The starting design was a 78-residue minibinder of three helices, modelled against a zinc finger CGNR domain-containing protein from Actinomycetes. Every structure and every judgment of binding here came from computation, with no experimental measurement behind it.

Target sequence: MDFIRYAESAAALLNADMPDVDALLDHLSRREWLHPTVVEDDVDALQGFQSALRPVFEASDRGDVGAVVSTINALLIEHPVTPMISDHDPDDLHMHVANRAASVSELLISESLMGLANLVCDLGATRLGICQAVKCDHVFVDTSPNQSRRYCSERCSSRANVAAYRARQKAAAS

Starting binder sequence: SDGDVNEEEVEKLAKEMMAYKEKLADKFGDDFADVEDFVEQQLLLLRREGVSERLLQRVKKRFFEFLKAWRKRRRAQQ

Backbone model:
């Protein structure tokens, strides 16, 4: 459960429009302590990662367990993750990712891969989906008990529900 | 270099880190899950300024002492 946040952050990262440093700083608005070390190279690295990561969600959405596992493993080889146990409160032991590269992009990549790898092992390889709303290509993580999530957001879910309602009204009127 | 640990510098740096943490808590709430990330980033910046690893480990320890005390006070206020 502790790594669901990391997996959801991976989906948010993939869904973020990342054209420049200002967009990356906006993505990190709740983590402003990271802002002083953000550089242009972080944007380039994250754009590359977005492209490399999207096939994982596509494979998961179509049920291709082998492709999910092999692609995540290839990314883990390319971006070694250093998991650490917290060591400052014996009553609050948890896992976190060390920023060994001293790089914002490598930290975000490491968190993403740690979260996705653990999610796949804990919940299976078919929990990563593509939004089913018309003209939306955002991704999501499905933590629902019955794998029932279809949309990346409540906005997309609401839009689909309104369209279905209107279709029923049209059918009833004709 | 920084072979000996300066206790006054440890206290100063840990207090500055804690003050920044308190400012972030005022903005985003007390209980955000990224405290290790926050600490690692602050120590990284100090390391780049030339602060010795020995001093960094003392600052880290002192910061978490402040954080524990701060969390206790905040829980008592709720």
């Amino acid at each position: 459960m502790d790594f669901i946040r990391y997996a959801e952050s991976a989906a948010a990262l993939l869904n973020a429009d990342m054209p420049d440093v200002d967009a990356l700083l906006d993505h990190l608005s709740r983590r402003e302590w990271l802002h002083p070390t953000v550089v242009e190279d972080d944007v380039d690295a994250l754009q590359g990662f977005q492209s490399a990561l999207r096939p994982v969600f596509e494979a998961s959405d179509r049920g291709d367990v082998g492709a999910v596992v092999s692609t995540i493993n290839a990314l883990l080889i390319e971006h070694p993750v250093t998991p650490m146990i917290s060591d400052h409160d014996p009553d609050d032991l948890h896992m976190h990712v060390a920023n060994r590269a001293a790089s914002v992009s490598e930290l975000l990549i490491s968190e993403s891969l740690m979260g996705l790898a653990n999610l796949v092992c804990d919940l299976g390889a078919t929990r990563l989906g593509i939004c089913q709303a018309v003209k939306c290509d955002h991704v999501f993580v499905d933590t629902s008990p019955n794998q029932s999530r279809r949309y990346c957001s409540e906005r997309c879910s609401s839009r689909a529900n309104v369209a279905a309602y209107r279709a029923r009204q049209k059918a009833a009127a004709s | 270099s920084d072979g000996d640990v300066n206790e006054e510098e440890v206290e100063k740096l840990a207090k500055e880190m804690m003050a920044y943490k308190e400012k972030l808590a005022d903005k985003f709430g007390d209980d955000f899950a990224d405290v290790e990330d926050f600490v690692e980033q602050q120590l990284l910046l100090l390391r780049r300024e030339g602060v010795s690893e020995r001093l960094l480990q003392r600052v880290k320890k002192r910061f978490f002492e402040f954080l524990k005390a701060w969390r206790k006070r905040r829980r008592a206020q709720q």

The binder gathered Y20, L24, F32, F38 and Q41 around W33, a tryptophan on a target helix. Along the binder's second helix, E36 met target H88, H94 and H96, while E40, L44 and R48 faced the target loop carrying N99 and A102. Salt bridges included binder K27 with target E32 and binder K60 with target D87. This design was the initial baseline, the best design so far against which a variant was judged.

Y20→I, in the binder's first helix, lowered predicted affinity. The tyrosine had rested against target W33, and with isoleucine the binder could not be placed reliably. A shorter, branched side chain may be a poor substitute for an aromatic ring beside tryptophan, though there were no dependable new contacts to confirm this.

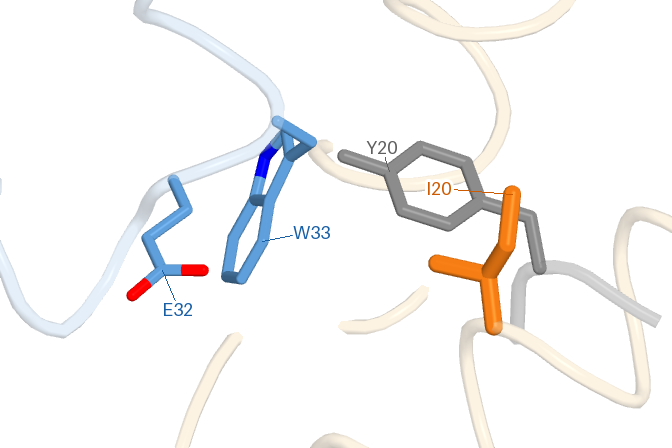
Binder Y20→I beside target E32 and W33, with the old side chain in gray, the new one in orange and target residues in blue. Here and below, any dashes link polar atoms that lie close in one sampled model; the description keeps to bonds found in a majority of the models.

With E40→D in the second helix, predicted affinity stayed about level. The shorter acid kept the hydrogen bond to the backbone of target N99 and also lay against that residue. Elsewhere, binder F28 gained contact with target E32 while binder L44 lost target A102, apparently an even trade. The mutation was not kept.

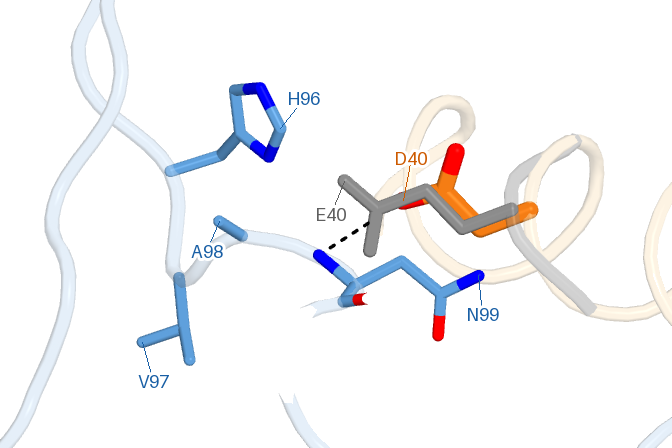
Binder E40→D with target H96, V97, A98 and N99.

K60→Q, in the third helix, made little difference to predicted affinity. The salt bridge to target D87 disappeared and glutamine found no lasting partner, although binder E36 and E40 gained hydrogen bonds to target S86 and H96, respectively. The baseline stood.

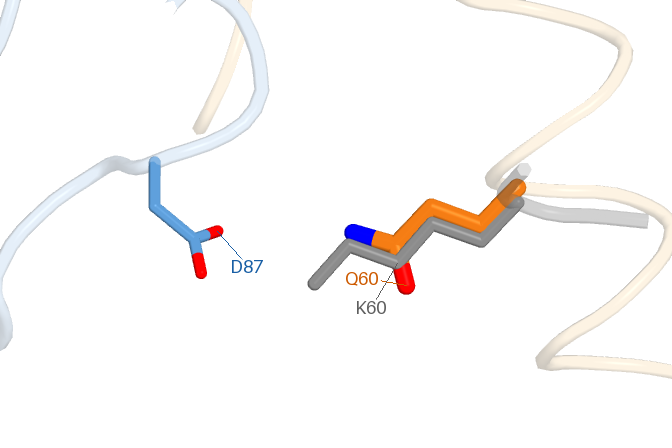
Binder K60→Q near target D87.

R48→L, in the second helix, sent predicted affinity sharply down. Arginine had hydrogen-bonded to the backbone of target A102, and the leucine variant had no trustworthy bound arrangement. Leucine has neither arginine's reach nor its hydrogen-bond donors, either of which may have mattered for holding this loop.

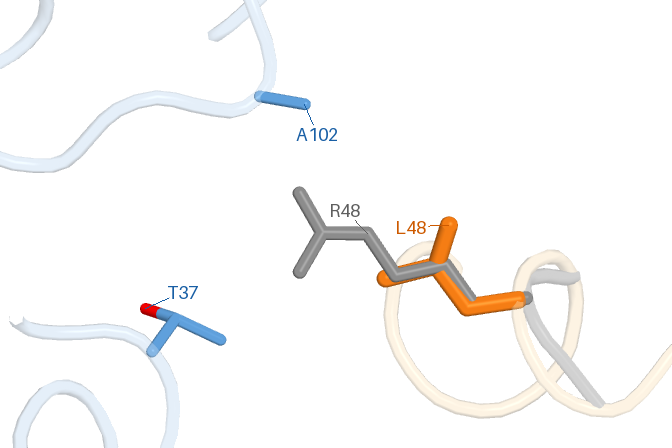
Binder R48→L with target T37 and A102.

Predicted affinity was essentially unmoved by K60→H, and the baseline stayed. Like glutamine, histidine gave up the bridge to target D87 and made no stable contact of its own. Together, the two variants suggested that this charge pair contributed little, as is common when water competes for both partners.

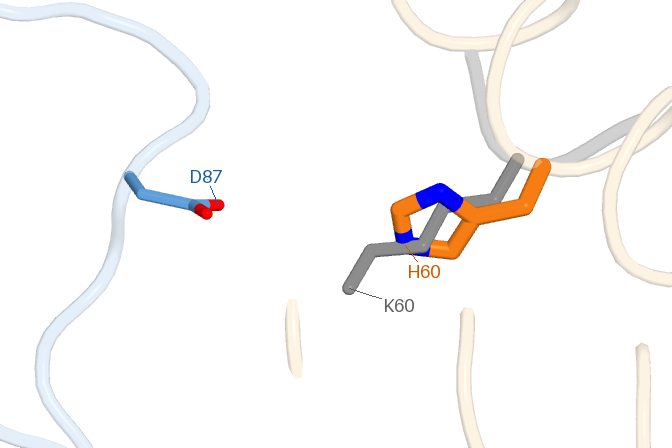
Binder K60→H near target D87.

The charge reversal E40→R left predicted affinity about where it was and was not adopted. Arginine exchanged the backbone hydrogen bond at target N99 for contact with target L107. Target R100 gained a salt bridge with binder E53 but also came near the like charge of binder R47. Position 40 seemed able to accommodate either charge.

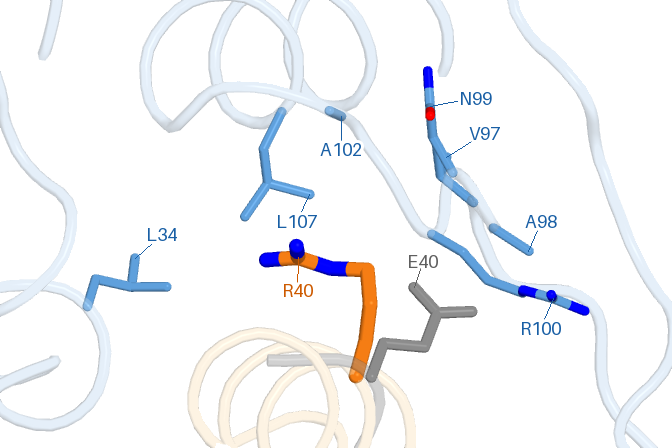
Binder E40→R among target residues including N99, R100, A102 and L107.

Q41→V, in the second helix, raised predicted affinity. Glutamine had touched target W33 and L34 and hydrogen-bonded to target T37, whereas valine kept only W33. Binder F28 gained contact with target E32 and binder R71 formed a salt bridge with target D92, but binder D37 lost its bonds to target R31 and W33. These mixed changes did not clearly explain the rise, though a compact nonpolar group may be easier to bury beside tryptophan than an amide. This variant became the baseline.

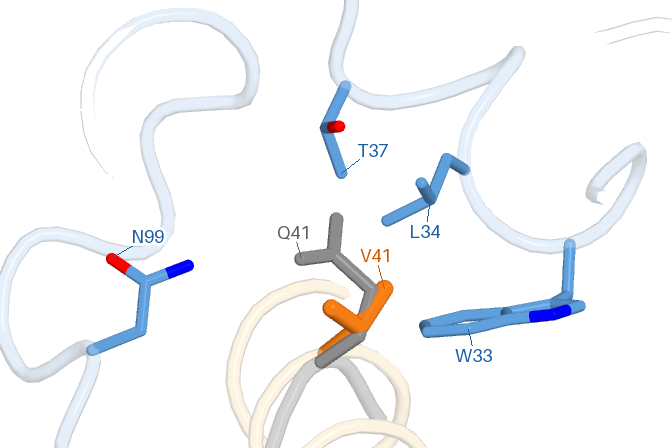
Binder Q41→V with target W33, L34, T37 and N99.

On that baseline, F32→M/V35→H produced no appreciable shift in predicted affinity. In the loop after the binder's first helix, methionine only grazed target R30 and W33, where phenylalanine had pressed against W33. Histidine, in the second helix, lost valine's faint contact with target H88. Binder D37 recovered its bonds to target R31 and W33, perhaps offsetting the thinner packing. Neither mutation was kept.

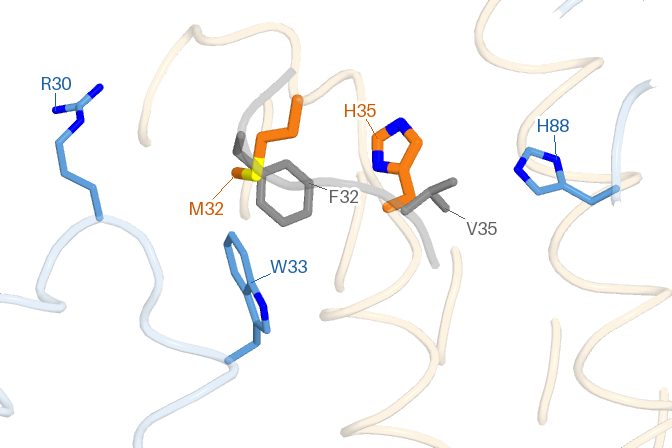
Binder F32→M/V35→H with target R30, W33 and H88.

Predicted affinity held steady with E36→D in the second helix. Glutamate had hydrogen-bonded to target H88 and H94; aspartate bonded to target S86 instead and stayed against S86 and H96. This polar patch appeared to offer partners for an acid of either length, and the baseline kept its glutamate.

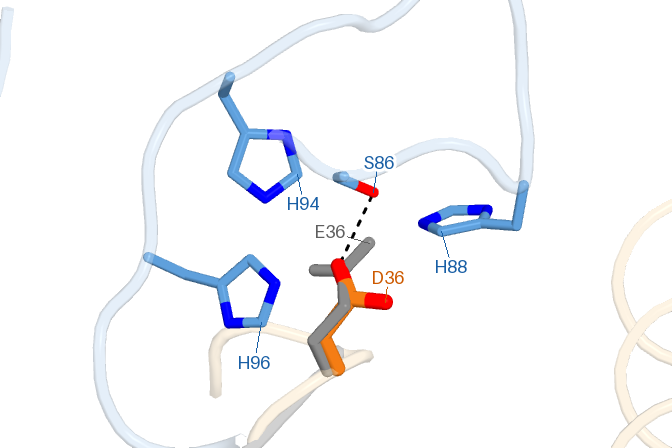
Binder E36→D with target S86, H88, H94 and H96.

D34→E/E36→R caused a steep fall in predicted affinity. Binder D34, in the loop, had lain against target H96, and binder E36 had engaged the same histidine-rich patch. The variant gave no reliable complex. A long, positive arginine might fit badly where an acid had accepted hydrogen bonds, but the two mutations' effects could not be separated.

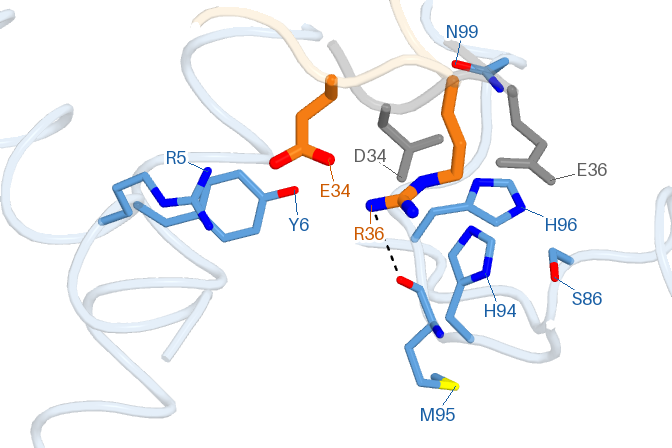
Binder D34→E/E36→R among target residues including S86, H94 and H96.

Under E36→W/R48→A, predicted affinity dropped far below the baseline, and the binder's placement became uncertain. Tryptophan put a bulky ring where glutamate had bonded to target H88 and H94, while alanine removed an arginine that only brushed target P36 and T37 in this baseline. Given the earlier R48→L result, losing arginine might have sufficed, so tryptophan could not be singled out.

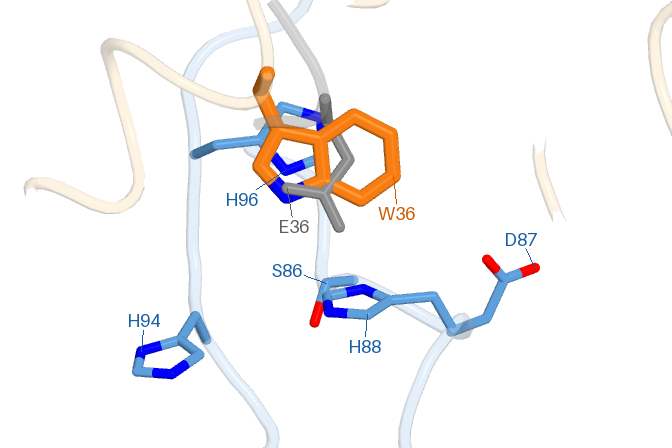
Binder E36→W with target S86, D87, H88, H94 and H96.

F38→L, in the second helix, cut predicted affinity severely. Leucine still touched target W33, as phenylalanine had, but binder V41 lost W33, binder L24 lost target E32, and the bridge from binder R71 to target D92 vanished. The broad aromatic ring probably supported the surrounding packing in a way that leucine could not.

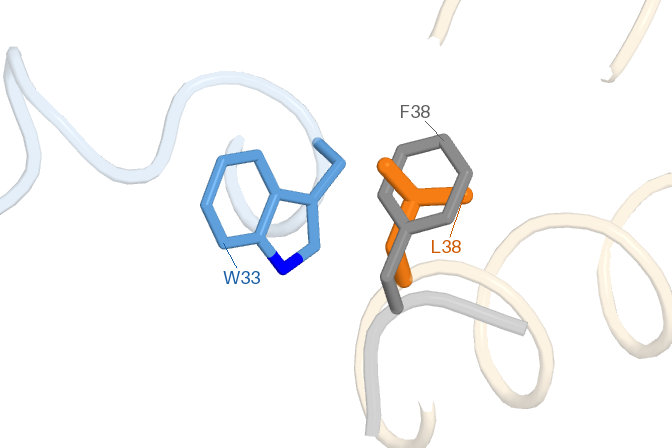
Binder F38→L beside target W33.

D34→Y/E36→N came out roughly even with the baseline in predicted affinity and was not carried forward. Tyrosine lay against target R31 and W33 in place of aspartate's contact with H96, while binder F32 and A33 lost W33. Asparagine kept a hydrogen bond to target H94 and contact with H96, suggesting that a neutral polar group could serve at position 36, at least in this pairing.

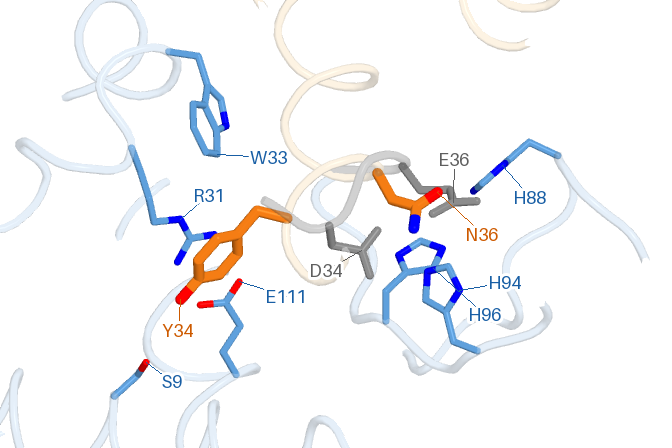
Binder D34→Y/E36→N among target residues including R31, W33, H94 and H96.

E36→D/W70→F neither raised nor lowered predicted affinity noticeably. Aspartate hydrogen-bonded to target S86, H88 and H94, and binder D37 added bonds to target H96 and the backbone of A98. Position 70, in the third helix, had no persistent target contact with either ring. The extra hydrogen bonds brought no evident benefit, and the baseline remained.

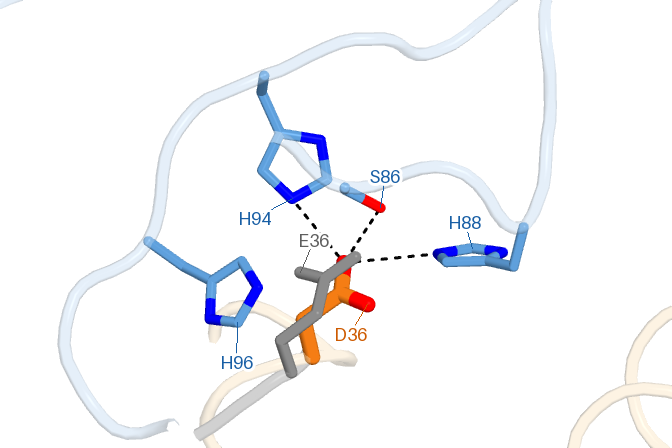
Binder E36→D facing target S86, H88, H94 and H96.

With L24→M/L45→F, in the first and second helices, predicted affinity rose greatly. Both positions kept their partners: target E32 and W33 for methionine, and target P36 and T37 for phenylalanine. Binder V41 also reached target L34 and binder E40 settled against target N99, although binder E36 came near the like charge of target D87. Flexible methionine and the larger ring may have filled the space along the target helix more closely, but neither was tested alone. Both joined V41 in the new baseline.

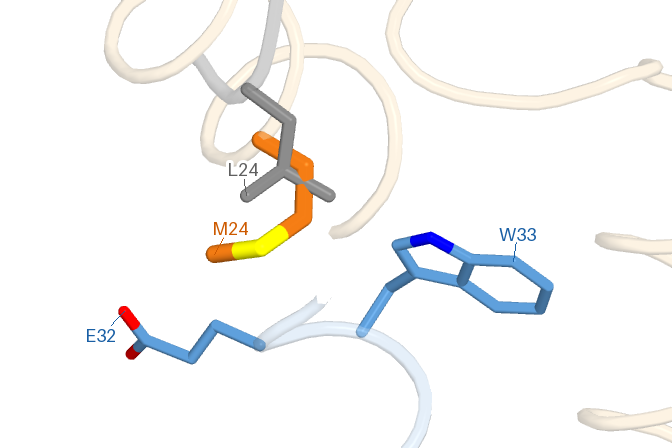
Binder L24→M beside target E32 and W33.

E36→D/R48→K brought a large fall in predicted affinity from that baseline. Aspartate bonded to target S86, H88 and H94. Arginine had hydrogen-bonded to the backbones of target T37 and A102 and leaned on target V39, whereas lysine merely skimmed these residues; binder V41 also lost T37. Because E36→D had been neutral on the previous baseline, R48→K was the likelier cause. Lysine preserves the charge but lacks the branched guanidinium group that can span separate backbone carbonyls.

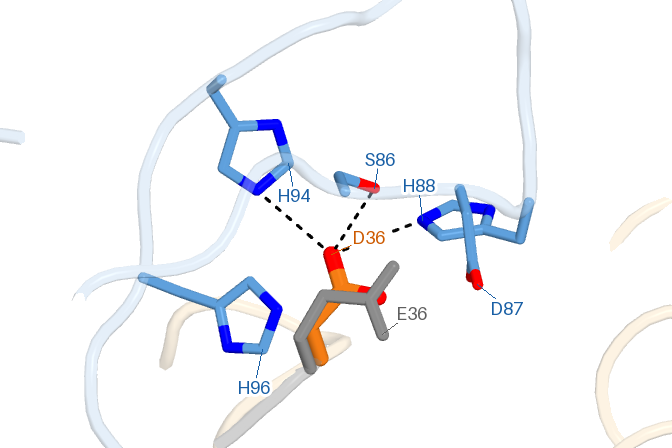
Binder E36→D with target S86, D87, H88, H94 and H96.

The best design overall carried L24→M/Q41→V/L45→F, with a confidently modelled interface and a predicted affinity far above that of the start.

Final binder sequence: SDGDVNEEEVEKLAKEMMAYKEKMADKFGDDFADVEDFVEVQLLFLRREGVSERLLQRVKKRFFEFLKAWRKRRRAQQ

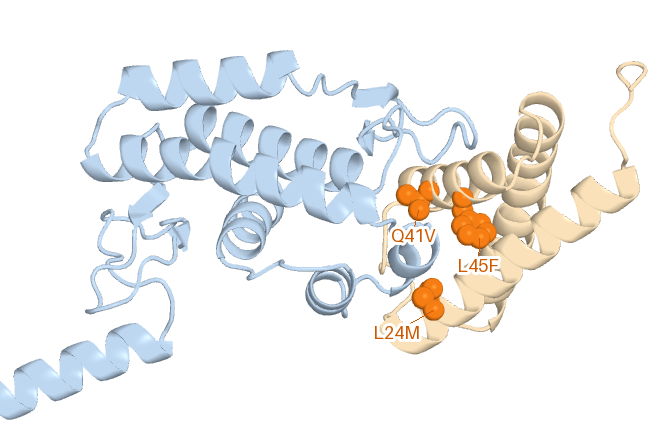
The whole final complex, with the target in pale blue, the binder in pale orange and the side chains that differ from the start as orange spheres.

For this target, the predictions favored close nonpolar packing around W33 and along its helix to P36 and T37. On the binder, that meant aromatic rings at positions 20 and 38, a compact valine at 41, and methionine at 24 together with phenylalanine at 45. They also favored arginine at 48, reaching the target backbone at T37 and A102. Facing the target's histidines, binder position 36 accepted either acid, or asparagine alongside Y34, while positions 40 and 60 tolerated the replacements tried without gain. The predictions argued against swapping the rings at 20 or 38 for smaller aliphatic groups and against replacing R48. Less certainly, since each came with another mutation, they also disfavored bulky arginine or tryptophan at 36.